The target is a KTSC domain-containing protein from Actinomycetes.

Target sequence: MTPTPYEPYEAPTSDSVLLSFDGRVLEVFGYVDAARYHLREEPRLEFRSGRFRRLTITVRSGRHHTMPYDADRFPGLHAMADLLARSVAERRCL

Starting minibinder: SKKLYEKLKKKLEKLLEKFKKKMAKAAAAAPDDDDVKVTQTFTLTFKGFTLTFTVTIQSKDPASNERQFRFLLKFYAKIIKKAIAAQQ

Predicted structure:
């Protein structure tokens, strides 16, 4: 699947946070505001499932954003992580 | 309760649509970068309690704003449904 502005790939972390990637920008929608990470920043997702499930978004500069995620949302979030990794790799080859 | 939910959901839709129009006007009037920021507080009152929420949009991209508004409608509709159920 190749996300576009008309059909972005969407993956909620919980009932209150949605990740959305349109092929160019990764957006994190909360109930108050949004954060945006452009593909040129090379965002990546990392998951930790110890006592608490944590997802971390890290960009090339080292800036990061950590949030909880629900276990039943992991397959969609993992697919998002793979999509971002492929998109970053494709951009590097240009 | 289903009737009340639908009434309040329609009010929420109208409030978010007004905000979307306000955002479009602010974006059209602003300089040509992505630092436009609009914050709006909304209030819904029913059965002696009040739902108040604050929304911040900081994008001139209409597609991004539409995605954010769609998410907000879905999220706050759930909050309204839970609030009605809690009154029962």
């Amino acid at each position: 699947m190749t996300p576009t502005p008309y059909e972005p790939y969407e993956a909620p972390t919980s009932d209150s946070v949605l990740l959305s990637f349109d092929g160019r920008v990764l957006e994190v929608f909360g109930y108050v505001d949004a954060a945006r990470y452009h593909l040129r920043e090379e965002p990546r997702l990392e998951f930790r499932s110890g006592r608490f499930r944590r997802l971390t978004i890290t960009v090339r500069s080292g800036r990061h954003h950590t949030m909880p995620y629900d276990a039943d949302r992991f397959p969609g979030l993992h697919a998002m992580a793979d999509l971002l990794a492929r998109s970053v790799a494709e951009r590097r080859c240009l | 309760s289903k009737k009340l939910y639908e009434k309040l959901k329609k009010k929420l839709e109208k409030l978010l649509e007004k905000f979307k129009k306000k955002m479009a006007k602010a974006a059209a009037a602003a300089p040509d970068d992505d630092d436009v920021k609009v914050t709006q507080t909304f209030t819904l009152t029913f059965k002696g309690f009040t739902l108040t929420f604050t929304v911040t949009i900081q994008s001139k991209d209409p597609a991004s704003n539409e995605r954010q508004f769609r998410f907000l409608l879905k999220f706050y509709a759930k909050i309204i449904k839970k609030a009605i159920a809690a009154q029962q």

All structures and effects on binding here are computed predictions, not measurements.

In terms of predicted binding, Val36Leu + Lys78Arg is a large improvement over the starting binder, which has no reliable placement on the target. Arg78, on the binder's second helix, rests against target Asp15 and hydrogen bonds to its backbone, while Leu36, in a loop, makes no lasting contact. Arginine's longer reach and extra hydrogen bond donors may help anchor the helix, though the two mutations can't be separated. This variant becomes the current lead.

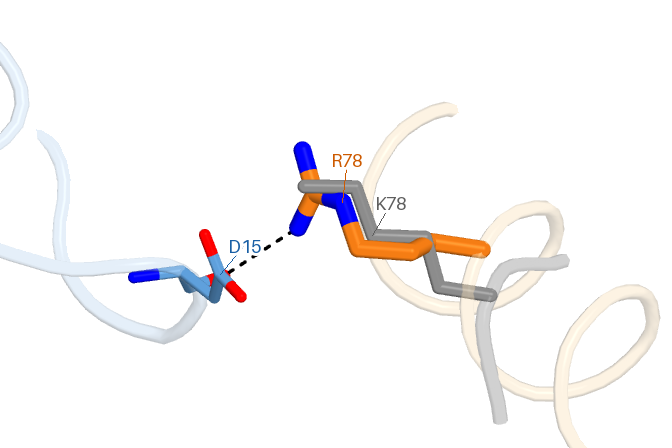
Lys78Arg beside target Asp15, with the old side chain in gray, the new one in orange and the target in blue. These views use one predicted model apiece and draw its polar contacts as dashes; the text counts only contacts that most of the models share.

It seems from the modelling that the Gln58Trp + Asp61Tyr + Gln68Trp variant binds far less strongly than the current lead. In the lead, loop residue Gln58 grazes target Ala34 and Arg36, Asp61 grazes target Arg24, and Gln68 on the second helix lies against target Phe29. With three bulky aromatics there, no convincing binding mode remains, perhaps for lack of room.

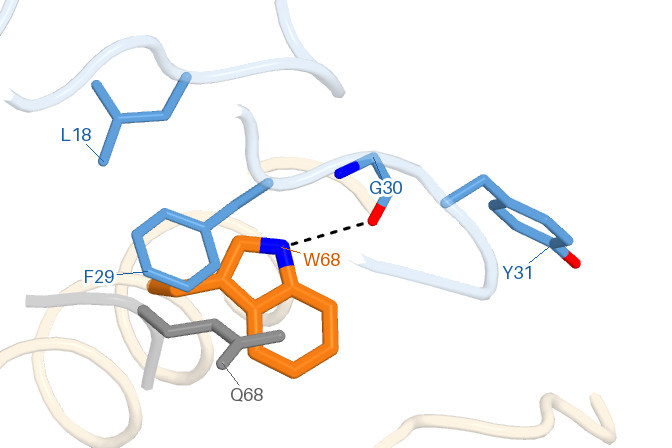
Gln68Trp with target Leu18, Phe29, Gly30 and Tyr31, the old binder overlaid on the new pose.

Honestly, the Ser64Asn + Asn65Tyr mutant looks like a big step backward in predicted binding. Both positions are on the second helix, where Ser64 hydrogen bonds to target Glu27 and Arg36 and Asn65 just brushes that arginine. The mutant can't be placed with confidence. A small hydroxyl can both donate and accept hydrogen bonds in a tight space, and a larger amide may not fit the same geometry.

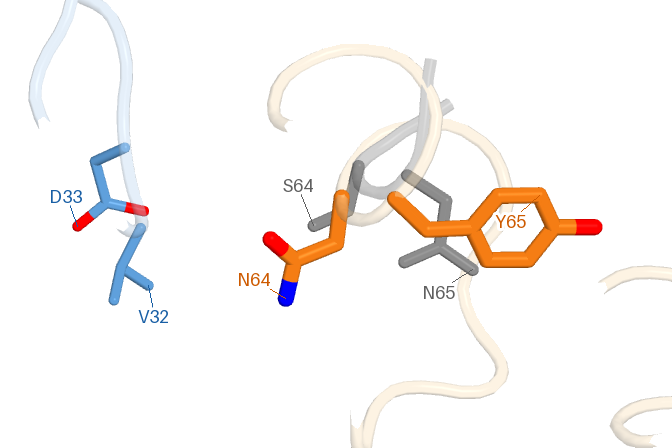
Ser64Asn + Asn65Tyr with target Val32 and Asp33, the old binder overlaid on the new pose.

In this binder, Ser59Thr + Ser64Gln sharply reduces predicted binding. The lead's Ser59 sits in a loop against target Arg36, which Ser64 also holds along with target Glu27. Once both serines grow, the docking becomes uncertain. Threonine and glutamine are still polar, so my guess is that the added branch or length crowds the arginine.

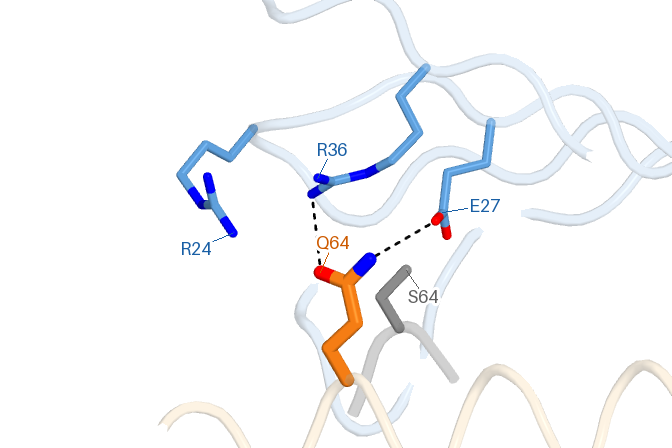
Ser64Gln with target Arg24, Glu27 and Arg36.

Introducing Ser59Glu + Arg78Lys is expected to lower binding greatly. It replaces the serine lying against target Arg36 and the arginine bonded to target Asp15, leaving no dependable pose. Glutamate near an arginine sounds attractive, but it doesn't rescue this pair. The starting binder also has Lys78 and no clear pose, which hints that Arg78 matters without proving it.

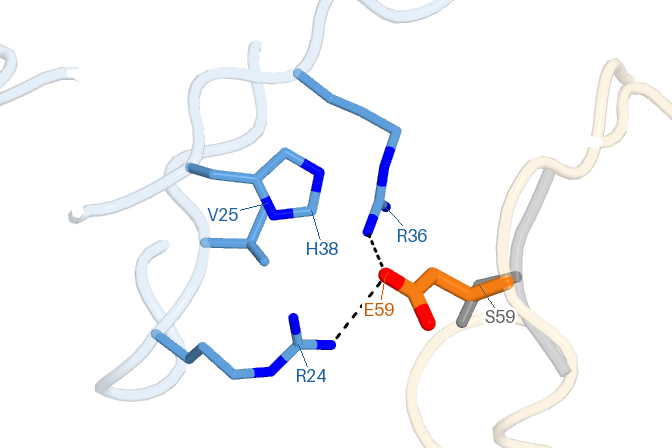
Ser59Glu with target Arg24, Val25, Arg36 and His38, the old binder overlaid on the new pose.

For computed binding, Val55Phe + Lys82Arg is a major step backward from the current lead. Val55, on the binder's second strand, only skims target Val32, and Lys82 on the second helix has no regular partner on the target. The variant has no well-defined placement. Light contact doesn't necessarily mean spare room, and a phenyl ring could disturb the strand or the binder's own packing.

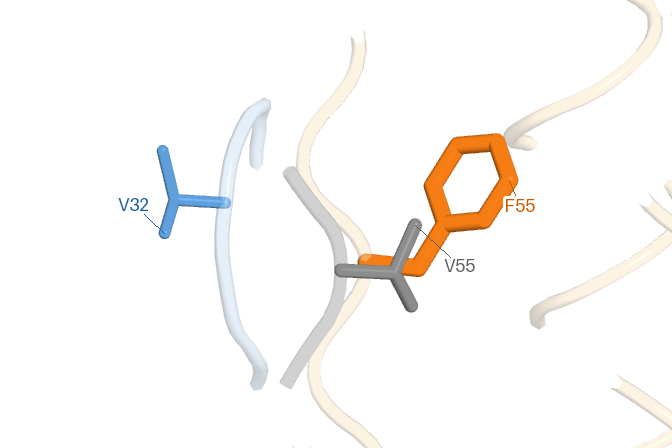
Val55Phe with target Val32.

The Ser59Ala + Arg70Val + Phe71Glu variant seems to bind much more weakly than the current lead in the prediction. On the lead's second helix, Arg70 forms a salt bridge with target Glu10, and Phe71 covers target Ser16, Val17, Leu18, Phe29 and Gly30. The variant removes that positive charge, swaps the ring for an acid and drops the hydroxyl near target Arg36, and no credible complex emerges. A carboxylate facing a largely nonpolar patch is a likely contributor.

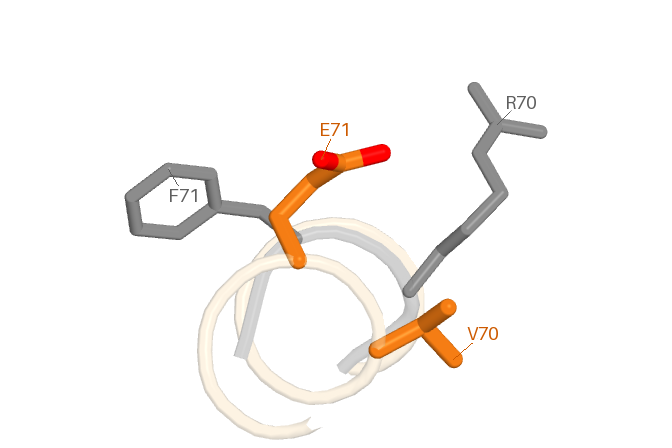
Arg70Val + Phe71Glu, the old binder overlaid on the new pose, with no target residue near enough to draw.

Frankly, the Gln58Trp + Phe75Trp + Arg78His mutant looks like a large loss in modelled binding. Phe75, on the second helix, normally nestles against target Ser16 and Tyr31, with Arg78 reaching the backbone of target Asp15. The mutant's position is unresolved. Tryptophan may be too large at 58 or 75, and histidine is probably too short to stand in for arginine.

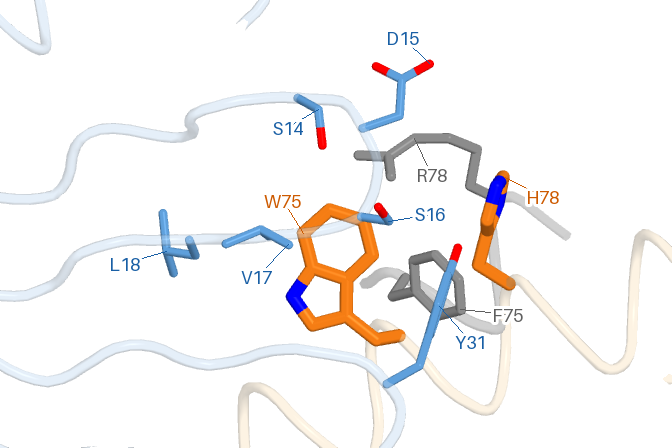
Phe75Trp + Arg78His with target Ser14 through Leu18 and Tyr31.

In this binder, Val38Leu + Ile57Val + Gln58Gly boosts predicted binding. Where Gln58 only grazed target Ala34 and Arg36, Gly58 makes a backbone hydrogen bond to that arginine. Glycine's flexibility plausibly lets the loop turn its backbone toward the target. Binder positions 38 and 57, on the first and second strands, make no persistent target contact before or after, but could contribute through the fold. All three mutations carry forward into the current lead.

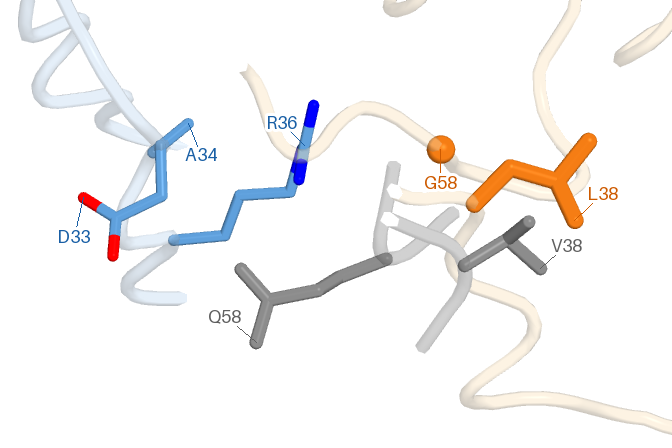
Val38Leu + Gln58Gly with target Asp33, Ala34 and Arg36.

Introducing Val55Arg + Ser64His is predicted to cut binding severely. Val55 lightly touches target Tyr31 and Val32 in the lead, and Ser64 still bridges target Glu27 and Arg36. The variant finds no trustworthy arrangement. Histidine, like asparagine and glutamine, may be too big for the serine's spot, although a long, charged side chain at 55 could also be responsible.

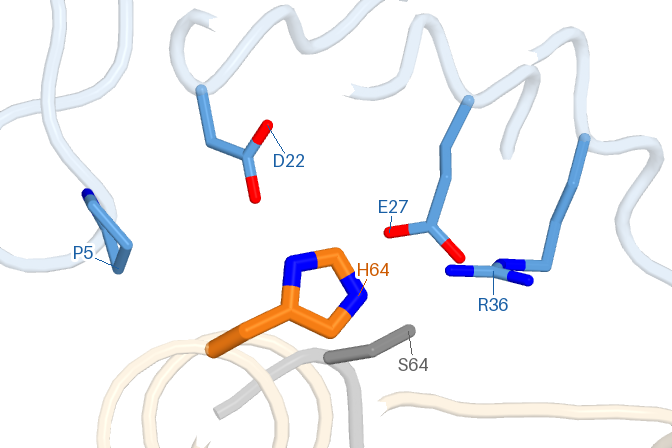
Ser64His with target Pro5, Asp22, Glu27 and Arg36.

In terms of expected binding, Leu15Ala + Lys74Glu is an improvement over the current lead. Binder position 15 is on the first helix and 74 on the second, and neither engages the target consistently before or after, so the contacts don't explain the gain. An indirect effect on helix packing or charge balance is possible. Both mutations join the current lead.

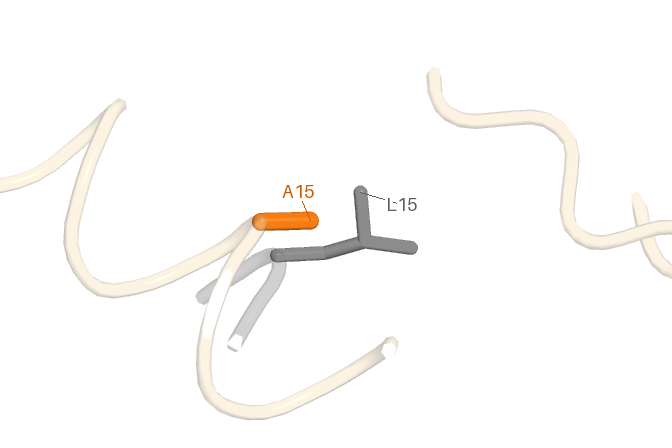
Leu15Ala, with no target residue near enough to draw.

It seems that the Thr56Met + Ser64Gln variant binds far less strongly than the current lead, as modelled. Thr56, on the second strand, pairs backbone to backbone with target Val32, whereas the variant has no secure docking. Methionine could make the same bond in principle, but it favors strands less than threonine does. Ser64Gln also removes the hydroxyl between target Glu27 and Arg36 again, so I wouldn't blame methionine alone.

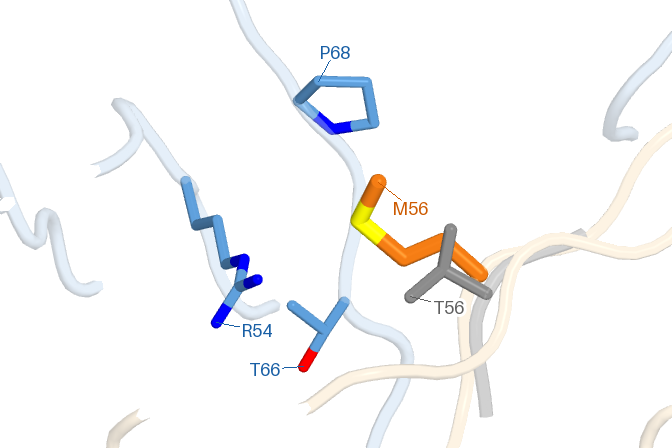
Thr56Met with target Arg54, Thr66 and Pro68, the old binder overlaid on the new pose.

Honestly, the Ser59Asp + Tyr76Phe mutant looks like a serious setback for predicted binding. Tyr76, on the second helix, leans on target Tyr31 and hydrogen bonds to its backbone. Phenylalanine keeps the ring but lacks the hydroxyl, while aspartate puts a charge where Ser59 meets target Arg36. Either change could be why the complex is no longer well defined.

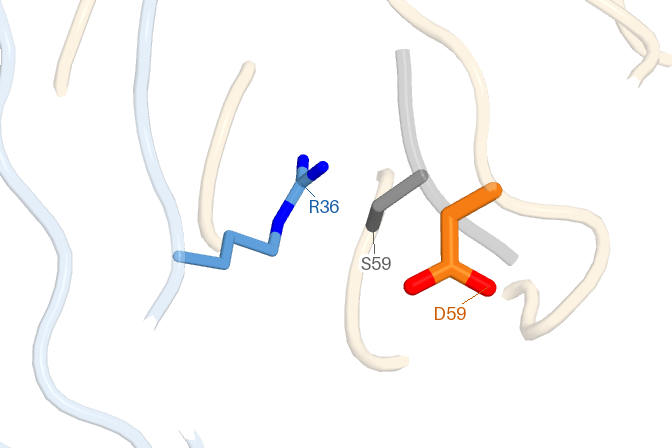
Ser59Asp with target Arg36.

In this binder, Gly48Asn + Phe75Arg greatly reduces computed binding. Gly48 is in a loop with no stable target contact, but the lead's Phe75 sits against target Asp15, Ser16 and Tyr31. Arginine might look like a partner for that aspartate, yet the variant has no reliable pose. I suspect the site needs the ring's packing more than a charge, though losing a loop glycine may also strain the fold.

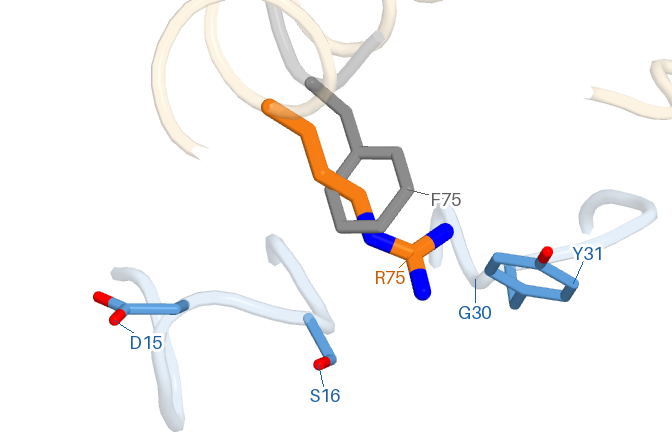
Phe75Arg with target Asp15, Ser16, Gly30 and Tyr31.

Introducing Gln68Ala + Phe75His + Tyr76Phe is expected to weaken binding by a wide margin. In the current lead, Gln68 touches target Phe29 and hydrogen bonds to target Arg36, while Phe75 and Tyr76 both press on target Tyr31. The variant can't be docked convincingly, probably because it strips hydrogen bonding groups from the helix while making one ring smaller and more polar.

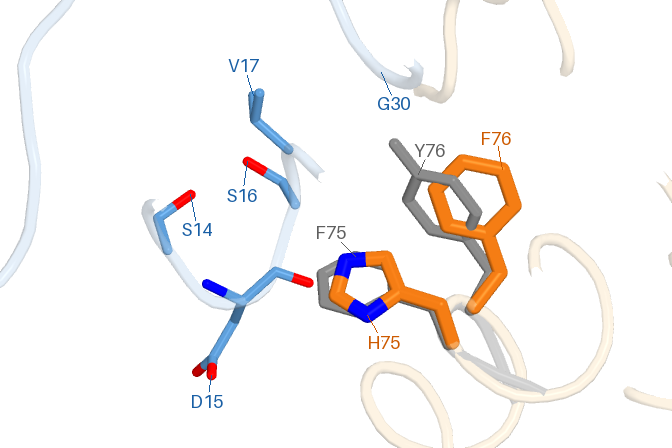
Phe75His + Tyr76Phe with target Ser14 through Val17 and Gly30, the old binder overlaid on the new pose.

As for predicted binding, Val55Arg + Asn65Gln + Phe75Tyr is a long step backward from the current lead. Val55 and Asn65 make only glancing contacts, the first with target Tyr31 and Val32 and the second with target Arg36, whereas Phe75 is more closely packed. The variant's binding mode is unclear. Even an added hydroxyl may be unwelcome at 75, but Val55Arg appears in an earlier losing variant too.

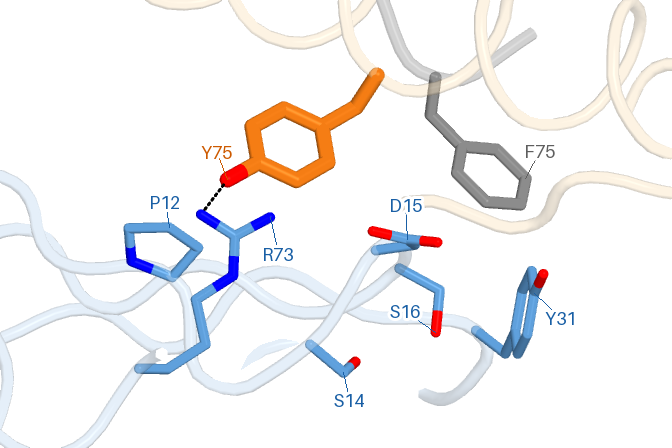
Phe75Tyr with target Pro12, Ser14, Asp15, Ser16, Tyr31 and Arg73.

The Arg67Glu + Phe71Met variant appears to bind much less strongly than the current lead in the prediction. From the second helix, Arg67 forms salt bridges with target Asp22 and Glu27, hydrogen bonds to the backbone of target Pro5, and lies along target Pro8 and Phe29. Glutamate would likely repel those acids, and methionine lacks the flat face that Phe71 offers target Val17, Leu18, Phe29 and Gly30. No settled pose remains, and the lead is unchanged.

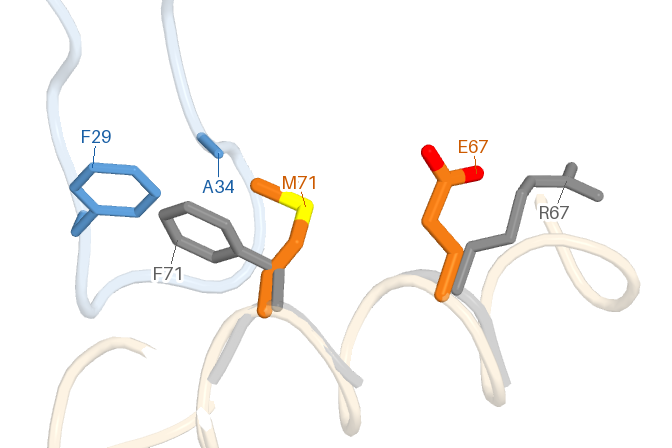
Arg67Glu + Phe71Met with target Phe29 and Ala34, the old binder overlaid on the new pose.

The best design overall carries Leu15Ala + Val36Leu + Val38Leu + Ile57Val + Gln58Gly + Lys74Glu + Lys78Arg. It has a confidently modelled interface and is predicted to bind far better than the start.

Final minibinder: SKKLYEKLKKKLEKALEKFKKKMAKAAAAAPDDDDLKLTQTFTLTFKGFTLTFTVTVGSKDPASNERQFRFLLEFYARIIKKAIAAQQ

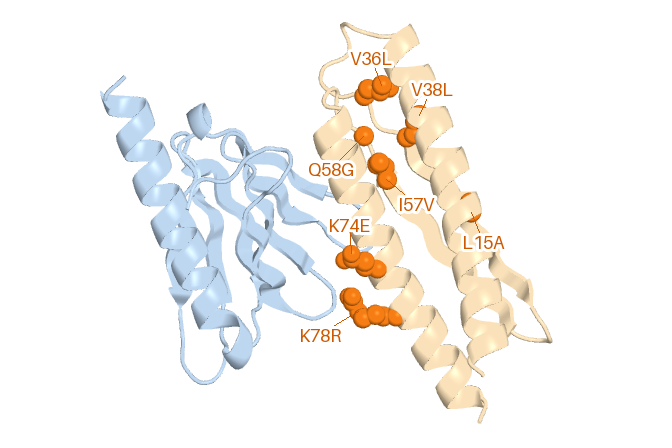
The whole final complex, with the target in pale blue, the binder in pale orange and side chains that differ from the start as orange spheres.

For this target, the predictions favor a helix that combines aromatic packing with well-placed polar groups. That means phenylalanine at binder position 71 for the patch around target Val17, Leu18 and Phe29, with Leu72, Phe75 and Tyr76 gathered around target Tyr31. Arginines at binder positions 67, 70 and 78 serve, respectively, target Asp22 and Glu27, target Glu10, and the backbone of target Asp15.

Around target Arg36, the predictions favor small binder residues (Gly58, Ser59 and Ser64), supported by the amide of Gln68. Binder Thr56 adds backbone pairing with target Val32, and binder Asp61 forms a salt bridge with target Arg24. Like charges remain close between binder Lys37 and target Arg36, and between binder Asp61 and target Asp22, at an unknown cost.

The things to avoid appear to be extra bulk at binder positions 55, 58, 59 and 64, charged or more polar replacements for the two phenylalanines, and loss of the interface arginines or the Tyr76 hydroxyl. Every variant changes several residues at once, so treat each single-position preference as an inference.